# Shaping a nanobody against a bacterial ribosomal subunit interface protein

Let's begin with the surface our nanobody covers. On this bacterial ribosomal subunit interface protein, an exposed strand edge runs beside a hydrophobic patch, bordered by loops and the ends of helices that carry charged side chains.

Here is the target: MENMRIMLKGLTIDDRTREYVEKRIVSIKKLLKKYDSKEGDTLKFEVEIDLDKKGKFRVEVMVKTPRNLYRAEDITESIEGSVDLVEDQLKKQIIRKKDEIRTRIVRGARSLKKKMSIDEDARF

And here is the starting nanobody: QLQLVESGGGLVQAGGSLRLSCTASGSFNGMGWFRQGPGKEREFVAYIVTDSGSTYYADSVKGRFTISRDNAKNTLYLQMNSLKSEDTAVYYCAASTPSDKGSRVWGKGTRVTVSS

Computed backbone of the complex, before any changes:
Amino acid sequence: MENMRIMLKGLTIDDRTREYVEKRIVSIKKLLKKYDSKEGDTLKFEVEIDLDKKGKFRVEVMVKTPRNLYRAEDITESIEGSVDLVEDQLKKQIIRKKDEIRTRIVRGARSLKKKMSIDEDARF
Amino acid sequence: QLQLVESGGGLVQAGGSLRLSCTASGSFNGMGWFRQGPGKEREFVAYIVTDSGSTYYADSVKGRFTISRDNAKNTLYLQMNSLKSEDTAVYYCAASTPSDKGSRVWGKGTRVTVSS
């Protein structure tokens, strides 16, 4: 994973935990490529892992694509639990963004089609 | 009833070693150690995830402390080596319940005093 950086603040993790986090990032990358291959061509992932003052584990993931910036964070009793919630949040953001773009394209096409239909009726 | 019982605290000279134990009733997604020094807020020390065996350590204890678990005895250990005066604290065993975001269950604590 060439364009991923994991920043650890005040703690260290073992290879098992690092691999767990990396698998979740790969899952997000696959989703981005599935919905838009160009959106997945140049991806930059930043992962931040630290503790809050209550001793819970905060994970923040930011993914920068050619067109978008997606960011989520969550805090739970484990790094694995936090990154699972962050993965879910990012996937929802990606899907929601795709649906918004599709809705705008469909709405624009309907508006143009309606305008063309009105002009045709006015001729006849 | 969900309970955590710590033991093994005491007075030790700097450079010495001490082993803390925590016996748990029930099942948890993870267990760990936290500590509260004089006039300080409670801080993280070490954590072990039940299923994977993954371990996390605070930077201040990495290489000196080792967390481990005996699954058969449902007992958590903290081996503390090369102790420093700044390790003086009440050490709390904590467990994470298997709920959605996990709740902490805390022990009553065991005192560790490191004299110079």
């Amino acid at each position: 994973m060439e364009n991923m950086r994991i920043m650890l603040k005040g703690l260290t993790i073992d290879d098992r935990t690092r691999e767990y986090v990396e698998k979740r990032i790969v899952s997000i990358k696959k989703l981005l490529k599935k919905y838009d291959s160009k959106e997945g061509d140049t991806l930059k992932f930043e992962v931040e892992i630290d503790l809050d003052k209550k001793g819970k584990f905060r994970v923040e993931v930011m993914v920068k694509t050619p067109r978008n910036l997606y960011r989520a964070e969550d805090i739970t009793e484990s790094i694995e639990g936090s990154v699972d919630l962050v993965e879910d949040q990012l996937k929802k953001q990606i899907i929601r963004k795709k649906d918004e773009i599709r809705t705008r394209i469909v709405r624009g096409a309907r508006s143009l089609k309606k305008k063309m239909s009105i002009d045709e009726d006015a001729r006849f | 009833q969900l309970q955590l019982v710590e033991s093994g605290g005491g007075l030790v000279q700097a450079g010495g070693s001490l082993r803390l134990s925590c016996t748990a009733s029930g099942s948890f997604n993870g267990m760990g150690w936290f500590r509260q020094g004089p006039g300080k807020e409670r801080e993280f020390v070490a954590y072990i995830v039940t299923d994977s065996g993954s371990t996390y350590y605070a930077d201040s204890v990495k290489g000196r402390f080792t967390i481990s678990r005996d699954n058969a005895k449902n007992t958590l250990y903290l081996q503390m080596n090369s102790l420093k005066s700044e390790d003086t604290a009440v050490y709390y065993c904590a467990a994470s319940t298997p709920s959605d975001k996990g709740s902490r269950v805390w022990g009553k604590g065991t005192r560790v005093t490191v004299s110079s």

The structures and binding effects we discuss are all computational judgments of a predicted interface, with nothing measured. Numbering runs sequentially along each chain and follows no antibody scheme. Each trial mutates the best design so far, which we call the parent sequence, and is compared with it.

## Trial 1

We start in the binder's CDR3 loop: aspartate 100 to leucine, glycine 102 to aspartate and arginine 104 to tyrosine. Together they are predicted to destabilize the complex severely.

In the parent sequence, Arg104 hydrogen-bonds to the backbone of target Gly55 and lies against target Glu77, forming a salt bridge. Tyrosine cannot reproduce that chemistry, and the new aspartate may repel Glu77. These are inferences, since the variant has no reliable predicted placement.

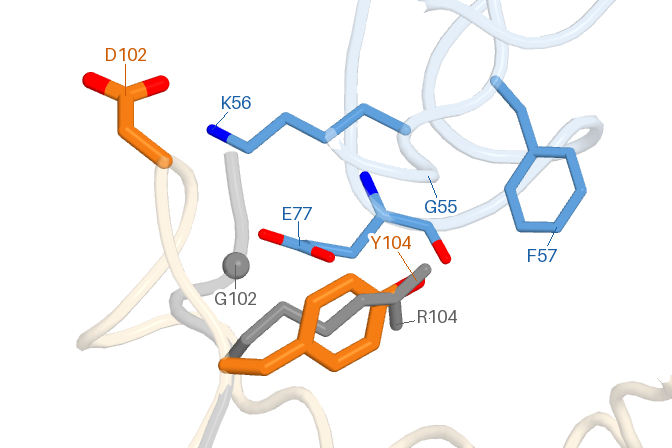
Arginine 104 to tyrosine and glycine 102 to aspartate, overlaid on the parent pose, with old side chains gray, new ones orange, and target Gly55, Lys56, Phe57 and Glu77 blue. Only one of the repeated predictions is pictured each time, with dashes for its possible hydrogen bonds; the text counts only contacts that most of the models share.

## Trial 2

Next come lysine 101 to arginine, glycine 102 to glutamate and arginine 104 to leucine, a set predicted to be very harmful.

Arginine could in principle keep binder Lys101's salt bridge to target Asp74, but leucine cannot replace Arg104's polar bonds. Again an acid arrives near target Glu77, so we cannot separate the causes.

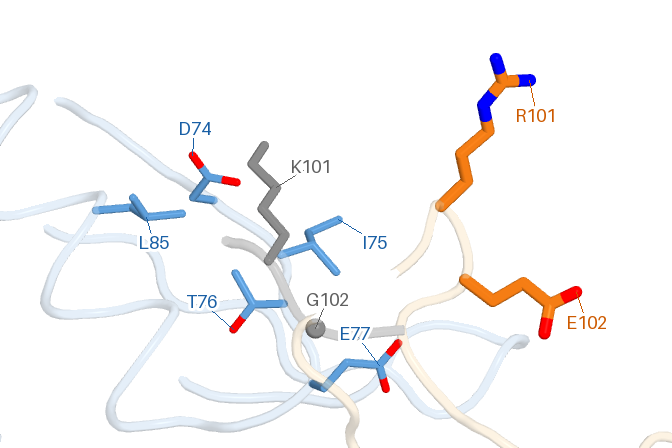
Lysine 101 to arginine and glycine 102 to glutamate, overlaid near target Asp74 and Glu77.

## Trial 3

Now take serine 103 to glycine alone. It is predicted to destabilize the complex.

Either residue only grazes target Glu77, so the contacts don't explain the result. Glycine may change how CDR3 bends, and the parent sequence keeps its serine.

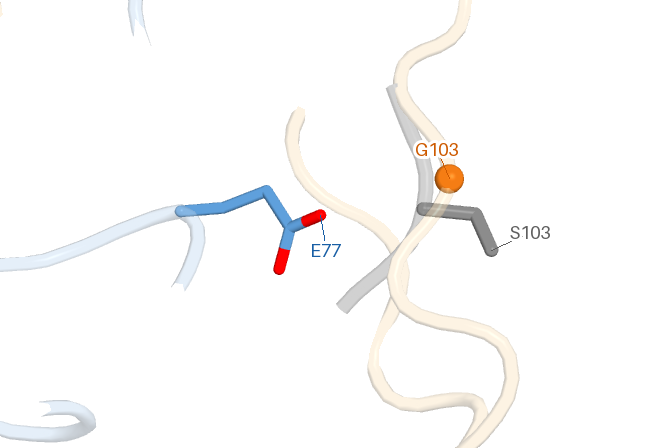
Serine 103 to glycine, beside target Glu77.

## Trial 4

Valine 49 to arginine and glycine 53 to lysine, both in CDR2, join serine 103 to arginine. The combination is predicted to be strongly destabilizing.

The original residues only brush the target: Val49 at Glu80, Gly53 at Asp14 and Arg16, and Ser103 at Glu77. Nearby acids might seem to invite positive charges, but these long side chains may lack room.

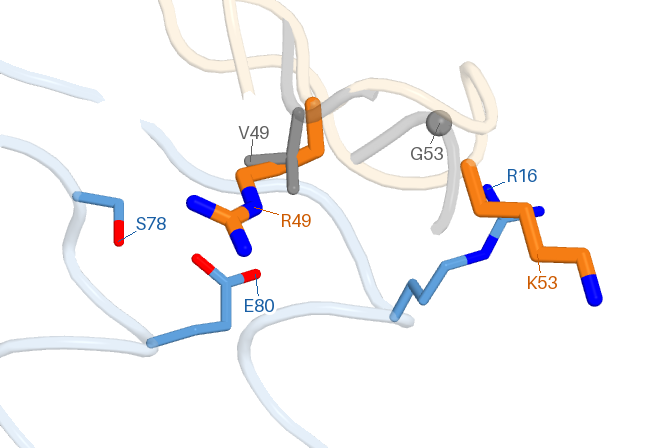
Valine 49 to arginine and glycine 53 to lysine, overlaid near target Arg16, Ser78 and Glu80.

## Trial 5

Staying in CDR2, we change serine 54 to tyrosine, which is predicted to be very harmful.

The serine's small hydroxyl hydrogen-bonds to target Thr17 and Glu80. Tyrosine also has a hydroxyl, but holds it beyond a bulky ring, probably too far out for the same partners.

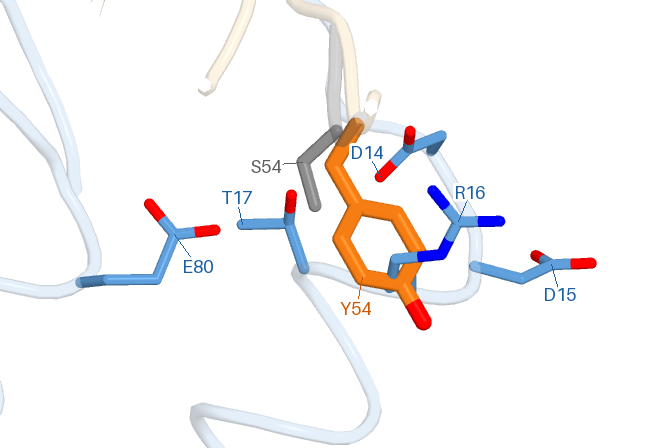
Serine 54 to tyrosine, overlaid near target Arg16, Thr17 and Glu80.

## Trial 6

Here we combine tyrosine 56 to arginine, serine 96 to glycine and serine 103 to glycine. This is predicted to destabilize the complex greatly.

Binder Tyr56, just past CDR2, rests against target Thr17, Phe57 and Ile79, and hydrogen-bonds to Glu80 and the Ile79 backbone. Arginine would bring charge into that largely hydrophobic site. The glycines may also loosen CDR3, where Ser96 touches target Glu77.

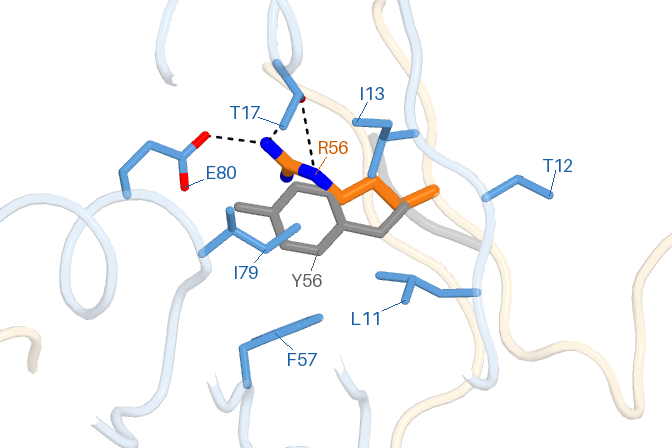
Tyrosine 56 to arginine, among target Thr17, Phe57, Ile79 and Glu80.

## Trial 7

What about glycine 53 to glutamate? It is predicted to be highly harmful.

The glycine makes only glancing contact with target Asp14 and Arg16. You might expect glutamate to pair with Arg16, yet no dependable binding arrangement emerges. Perhaps this turn in CDR2 needs glycine's small size or backbone freedom.

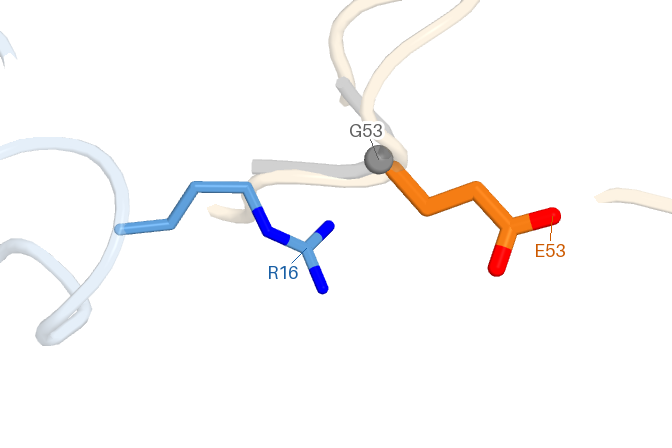
Glycine 53 to glutamate, overlaid beside target Arg16.

## Trial 8

Changing tyrosine 56 to valine is predicted to destabilize the complex.

Valine still meets target Phe57 and Ile79 and picks up Leu11 and Ile13, while binder Phe44 also reaches Leu11. However, the contact with target Thr17 disappears, along with the hydrogen bonds to Ile79 and Glu80. Hydrophobic packing apparently does only part of tyrosine's job.

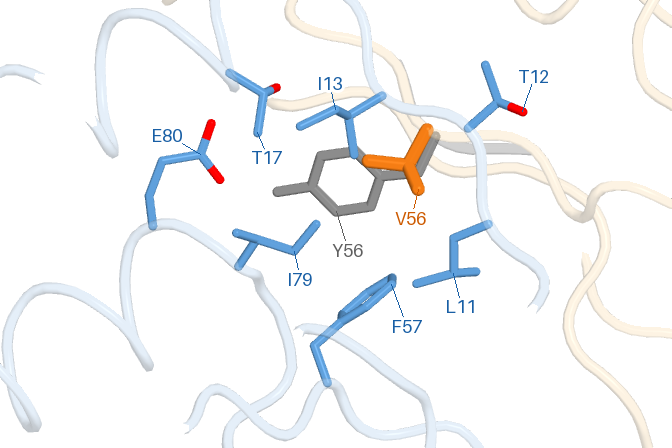
Tyrosine 56 to valine, among target Leu11, Ile13, Phe57 and Ile79.

## Trial 9

Back in CDR3, we try serine 96 to leucine, glycine 102 to threonine and arginine 104 to tyrosine. The trio is predicted to be very harmful.

All three positions lie near target Glu77. Losing the arginine's bonds is a plausible cause, but this trial cannot tell us what each mutation does alone.

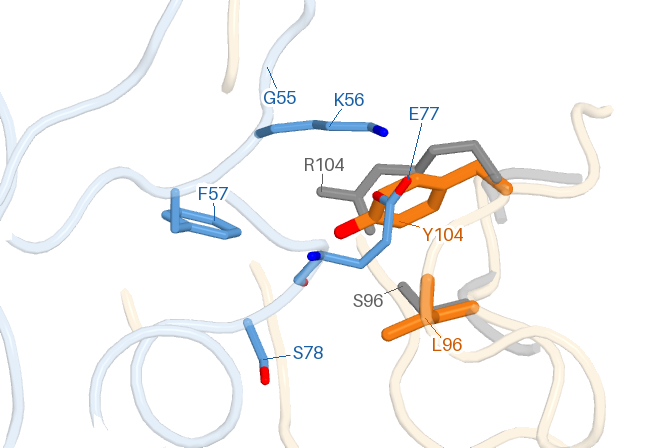
Arginine 104 to tyrosine and serine 96 to leucine, overlaid near target Gly55, Glu77 and Ser78.

## Trial 10

On its own, arginine 104 to phenylalanine is predicted to destabilize the complex sharply.

Now we have isolated the position. A phenyl ring offers packing surface, but no hydrogen bond for target Gly55 and no charge for Glu77, suggesting that bulk is insufficient here.

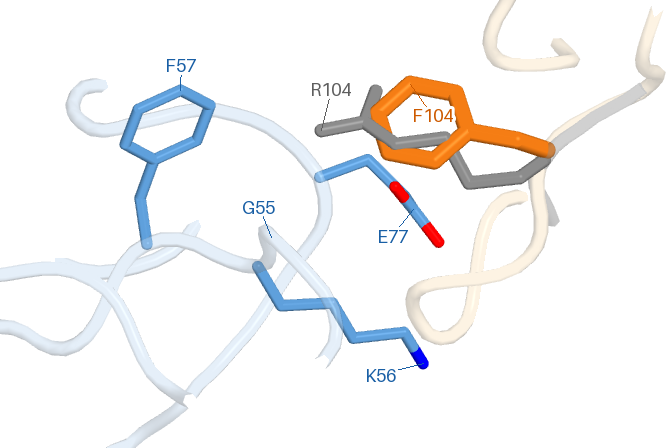
Arginine 104 to phenylalanine, overlaid near target Gly55, Phe57 and Glu77.

## Trial 11

Consider threonine 55 to phenylalanine, serine 96 to asparagine and arginine 104 to asparagine. Together they are predicted to be severely harmful.

Binder Thr55 hydrogen-bonds through its backbone to target Asp14, an arrangement a large ring might disturb. Around target Glu77, both asparagines can donate hydrogen bonds, but the one at 104 lacks arginine's reach.

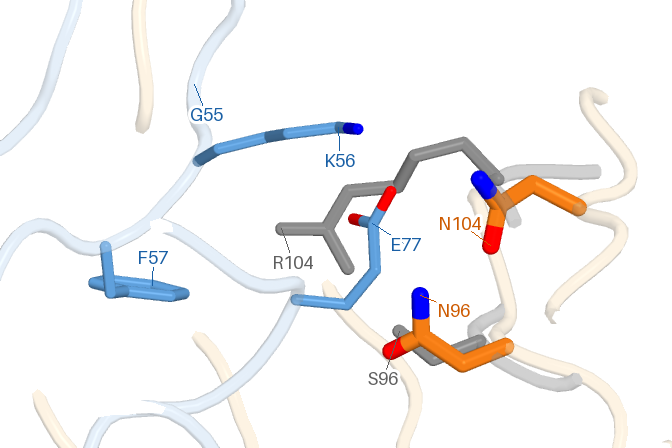
Arginine 104 to asparagine and serine 96 to asparagine, overlaid near target Gly55 and Glu77.

## Trial 12

The single mutation arginine 104 to methionine is predicted to destabilize the complex greatly.

Methionine resembles arginine's long, flexible stalk without its guanidinium tip. That points to the tip, which can bond to target Gly55 and Glu77, as the part that matters.

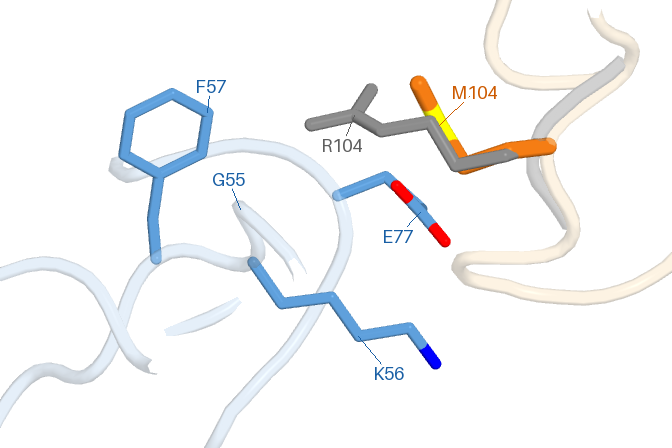
Arginine 104 to methionine, overlaid near target Gly55 and Glu77.

## Trial 13

We now bring together serine 54 to histidine, serine 103 to arginine and arginine 104 to histidine. They are predicted to be very harmful.

One ring replaces the small hydroxyl facing target Thr17 and Glu80, and another replaces the arginine spanning target Gly55 and Glu77. In this combination, an arginine next door at binder position 103 does not compensate.

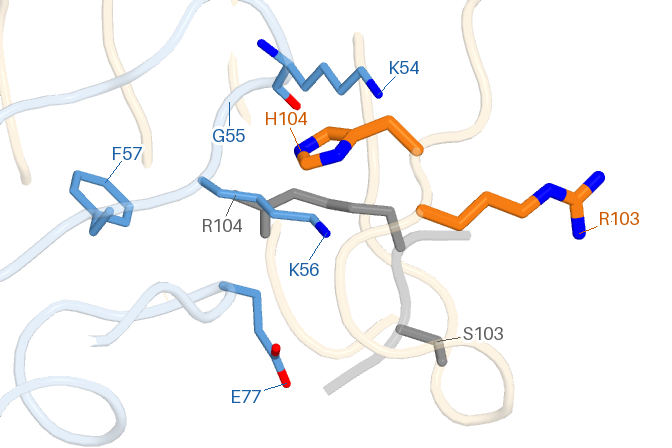
Arginine 104 to histidine and serine 103 to arginine, with target Lys54, Gly55 and Glu77.

## Trial 14

Serine 52 to glutamate, lysine 101 to isoleucine and arginine 104 to asparagine are jointly predicted to destabilize the complex severely.

The binder gives up its salt-bridge partners for target Asp74 and Glu77 while gaining a negative charge. Its Ser52 bonds to target Arg16 through the backbone, so a glutamate side chain need not add anything there.

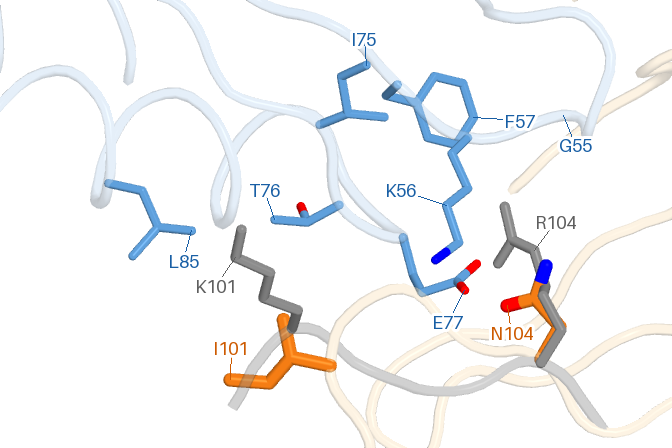
Arginine 104 to asparagine and lysine 101 to isoleucine, overlaid near target Gly55, Ile75 and Glu77.

## Trial 15

Asparagine 29 to tyrosine, in CDR1, comes with serine 96 to leucine and threonine 97 to proline. The set is predicted to stabilize the complex, and it becomes the parent sequence.

Binder Asn29 has no lasting contact, whereas Tyr29 lies against target Glu80. Leu96 keeps the contact with target Glu77 and extends to Ser78. Pro97, like the threonine, has no regular partner but may stiffen CDR3.

The surroundings adjust too. Binder Tyr47 trades target Phe57 and the Glu77 backbone for Ser78, and binder Phe34 leaves target Gly55. Binder Ser54 and Tyr56 gain packing against target Arg16 and Leu11, respectively. No single mutation can take the credit.

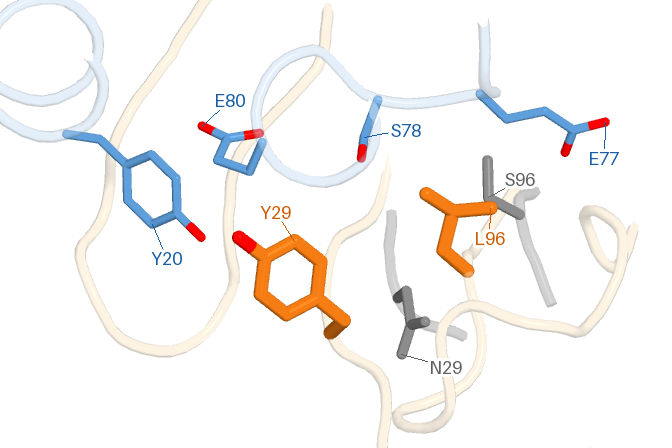
Serine 96 to leucine and asparagine 29 to tyrosine, with target Tyr20, Glu77, Ser78 and Glu80.

## Trial 16

In this new background, arginine 104 to asparagine is predicted to be very harmful.

Binder Arg104 now hydrogen-bonds to the backbones of both target Gly55 and Glu77. It also engages Glu77 through packing, a salt bridge and its own backbone. Asparagine is probably too short to span these partners.

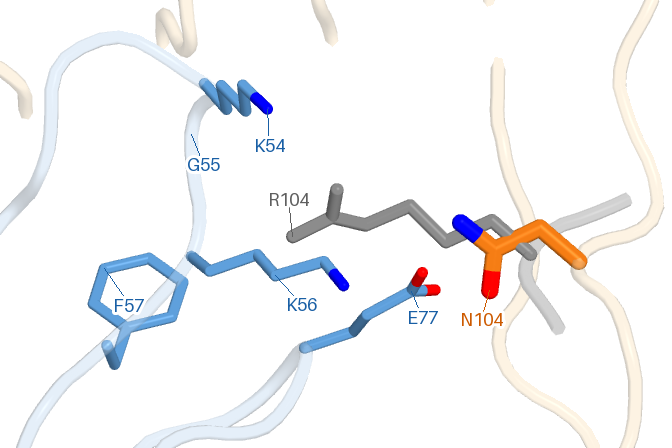
Arginine 104 to asparagine, overlaid near target Gly55 and Glu77.

## Trial 17

We return to serine 103 to glycine. Here it is predicted to be helpful, and we carry it forward.

The position still only skims target Glu77. Elsewhere, binder Ser54 loses its packing against target Arg16, and binder Arg104 loses its salt bridge while keeping its bonds to the target backbone. Those losses don't explain the gain. Since the same mutation is predicted to be harmful in trial 3, glycine's flexibility may suit the loop only in its altered setting.

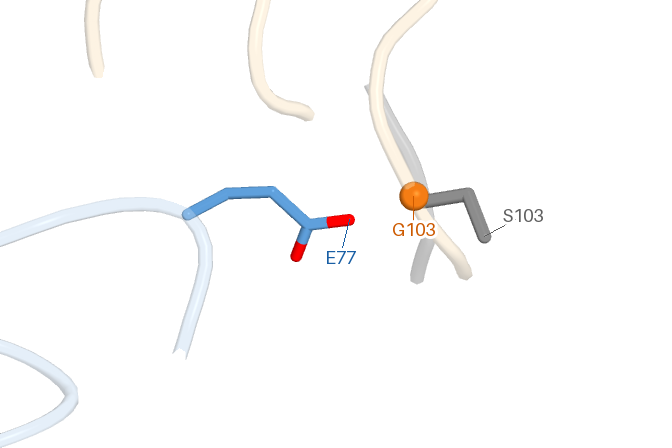
Serine 103 to glycine, next to target Glu77.

## Trial 18

Take tyrosine 47 to serine, valine 49 to asparagine and arginine 104 to lysine. These are predicted to destabilize the complex strongly, so the parent sequence stands.

Serine removes the framework ring resting on target Ser78, and asparagine alters a faint contact with Glu80. Lysine keeps the positive charge but may not bridge the backbones of target Gly55 and Glu77 as arginine does. Any of these could contribute.

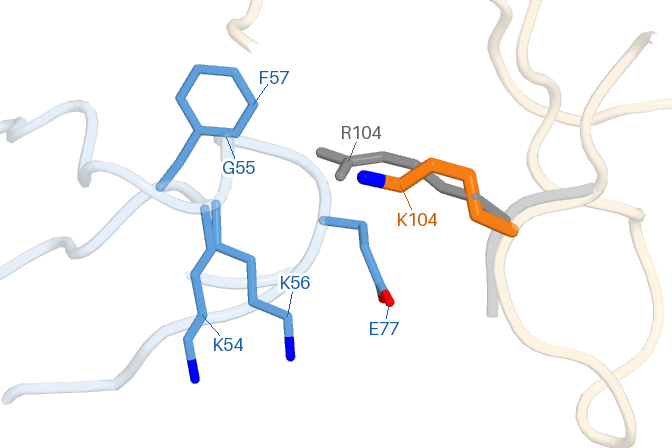
Arginine 104 to lysine, overlaid near target Gly55 and Glu77.

## What this target wants from a binder

The best design comes from trial 17 and carries Tyr29, Leu96, Pro97 and Gly103. It is predicted to form a far more stable complex than the starting nanobody.

Its sequence is: QLQLVESGGGLVQAGGSLRLSCTASGSFYGMGWFRQGPGKEREFVAYIVTDSGSTYYADSVKGRFTISRDNAKNTLYLQMNSLKSEDTAVYYCAALPPSDKGGRVWGKGTRVTVSS

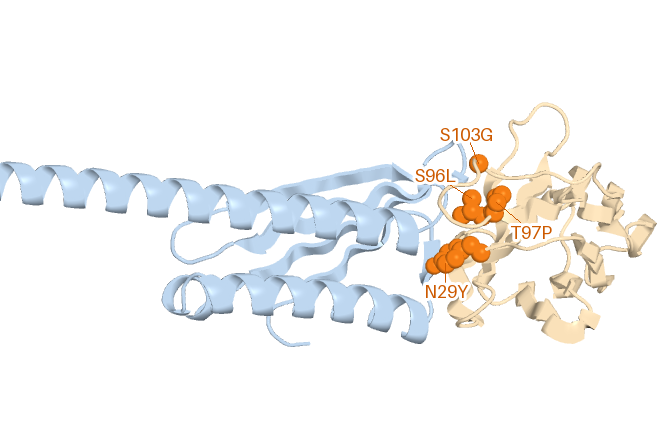
The whole final complex, with the target pale blue, the binder pale orange and side chains that differ from the start as orange spheres.

The predictions favor arginine at binder position 104, reaching the backbones of target Gly55 and Glu77. They favor tyrosine at 56, combining packing around target Phe57 and Ile79 with hydrogen bonds. In support, binder Phe44 covers target Leu51 and Phe57, while binder Thr55, Tyr57 and Asp59 pair backbone to backbone with target Asp14, Thr12 and Gly10.

They also favor the binder's Tyr29, Leu96 and Pro97 as a group, adding packing along target Glu77, Ser78 and Glu80, with glycine at 103 preferred only in their company. In CDR2, they favor keeping Gly53 and Ser54 small.

By these predictions, the things to avoid are replacing binder Arg104, reducing Tyr56 to a small hydrophobic residue, and putting glutamate at 53 or a bulky ring at 54.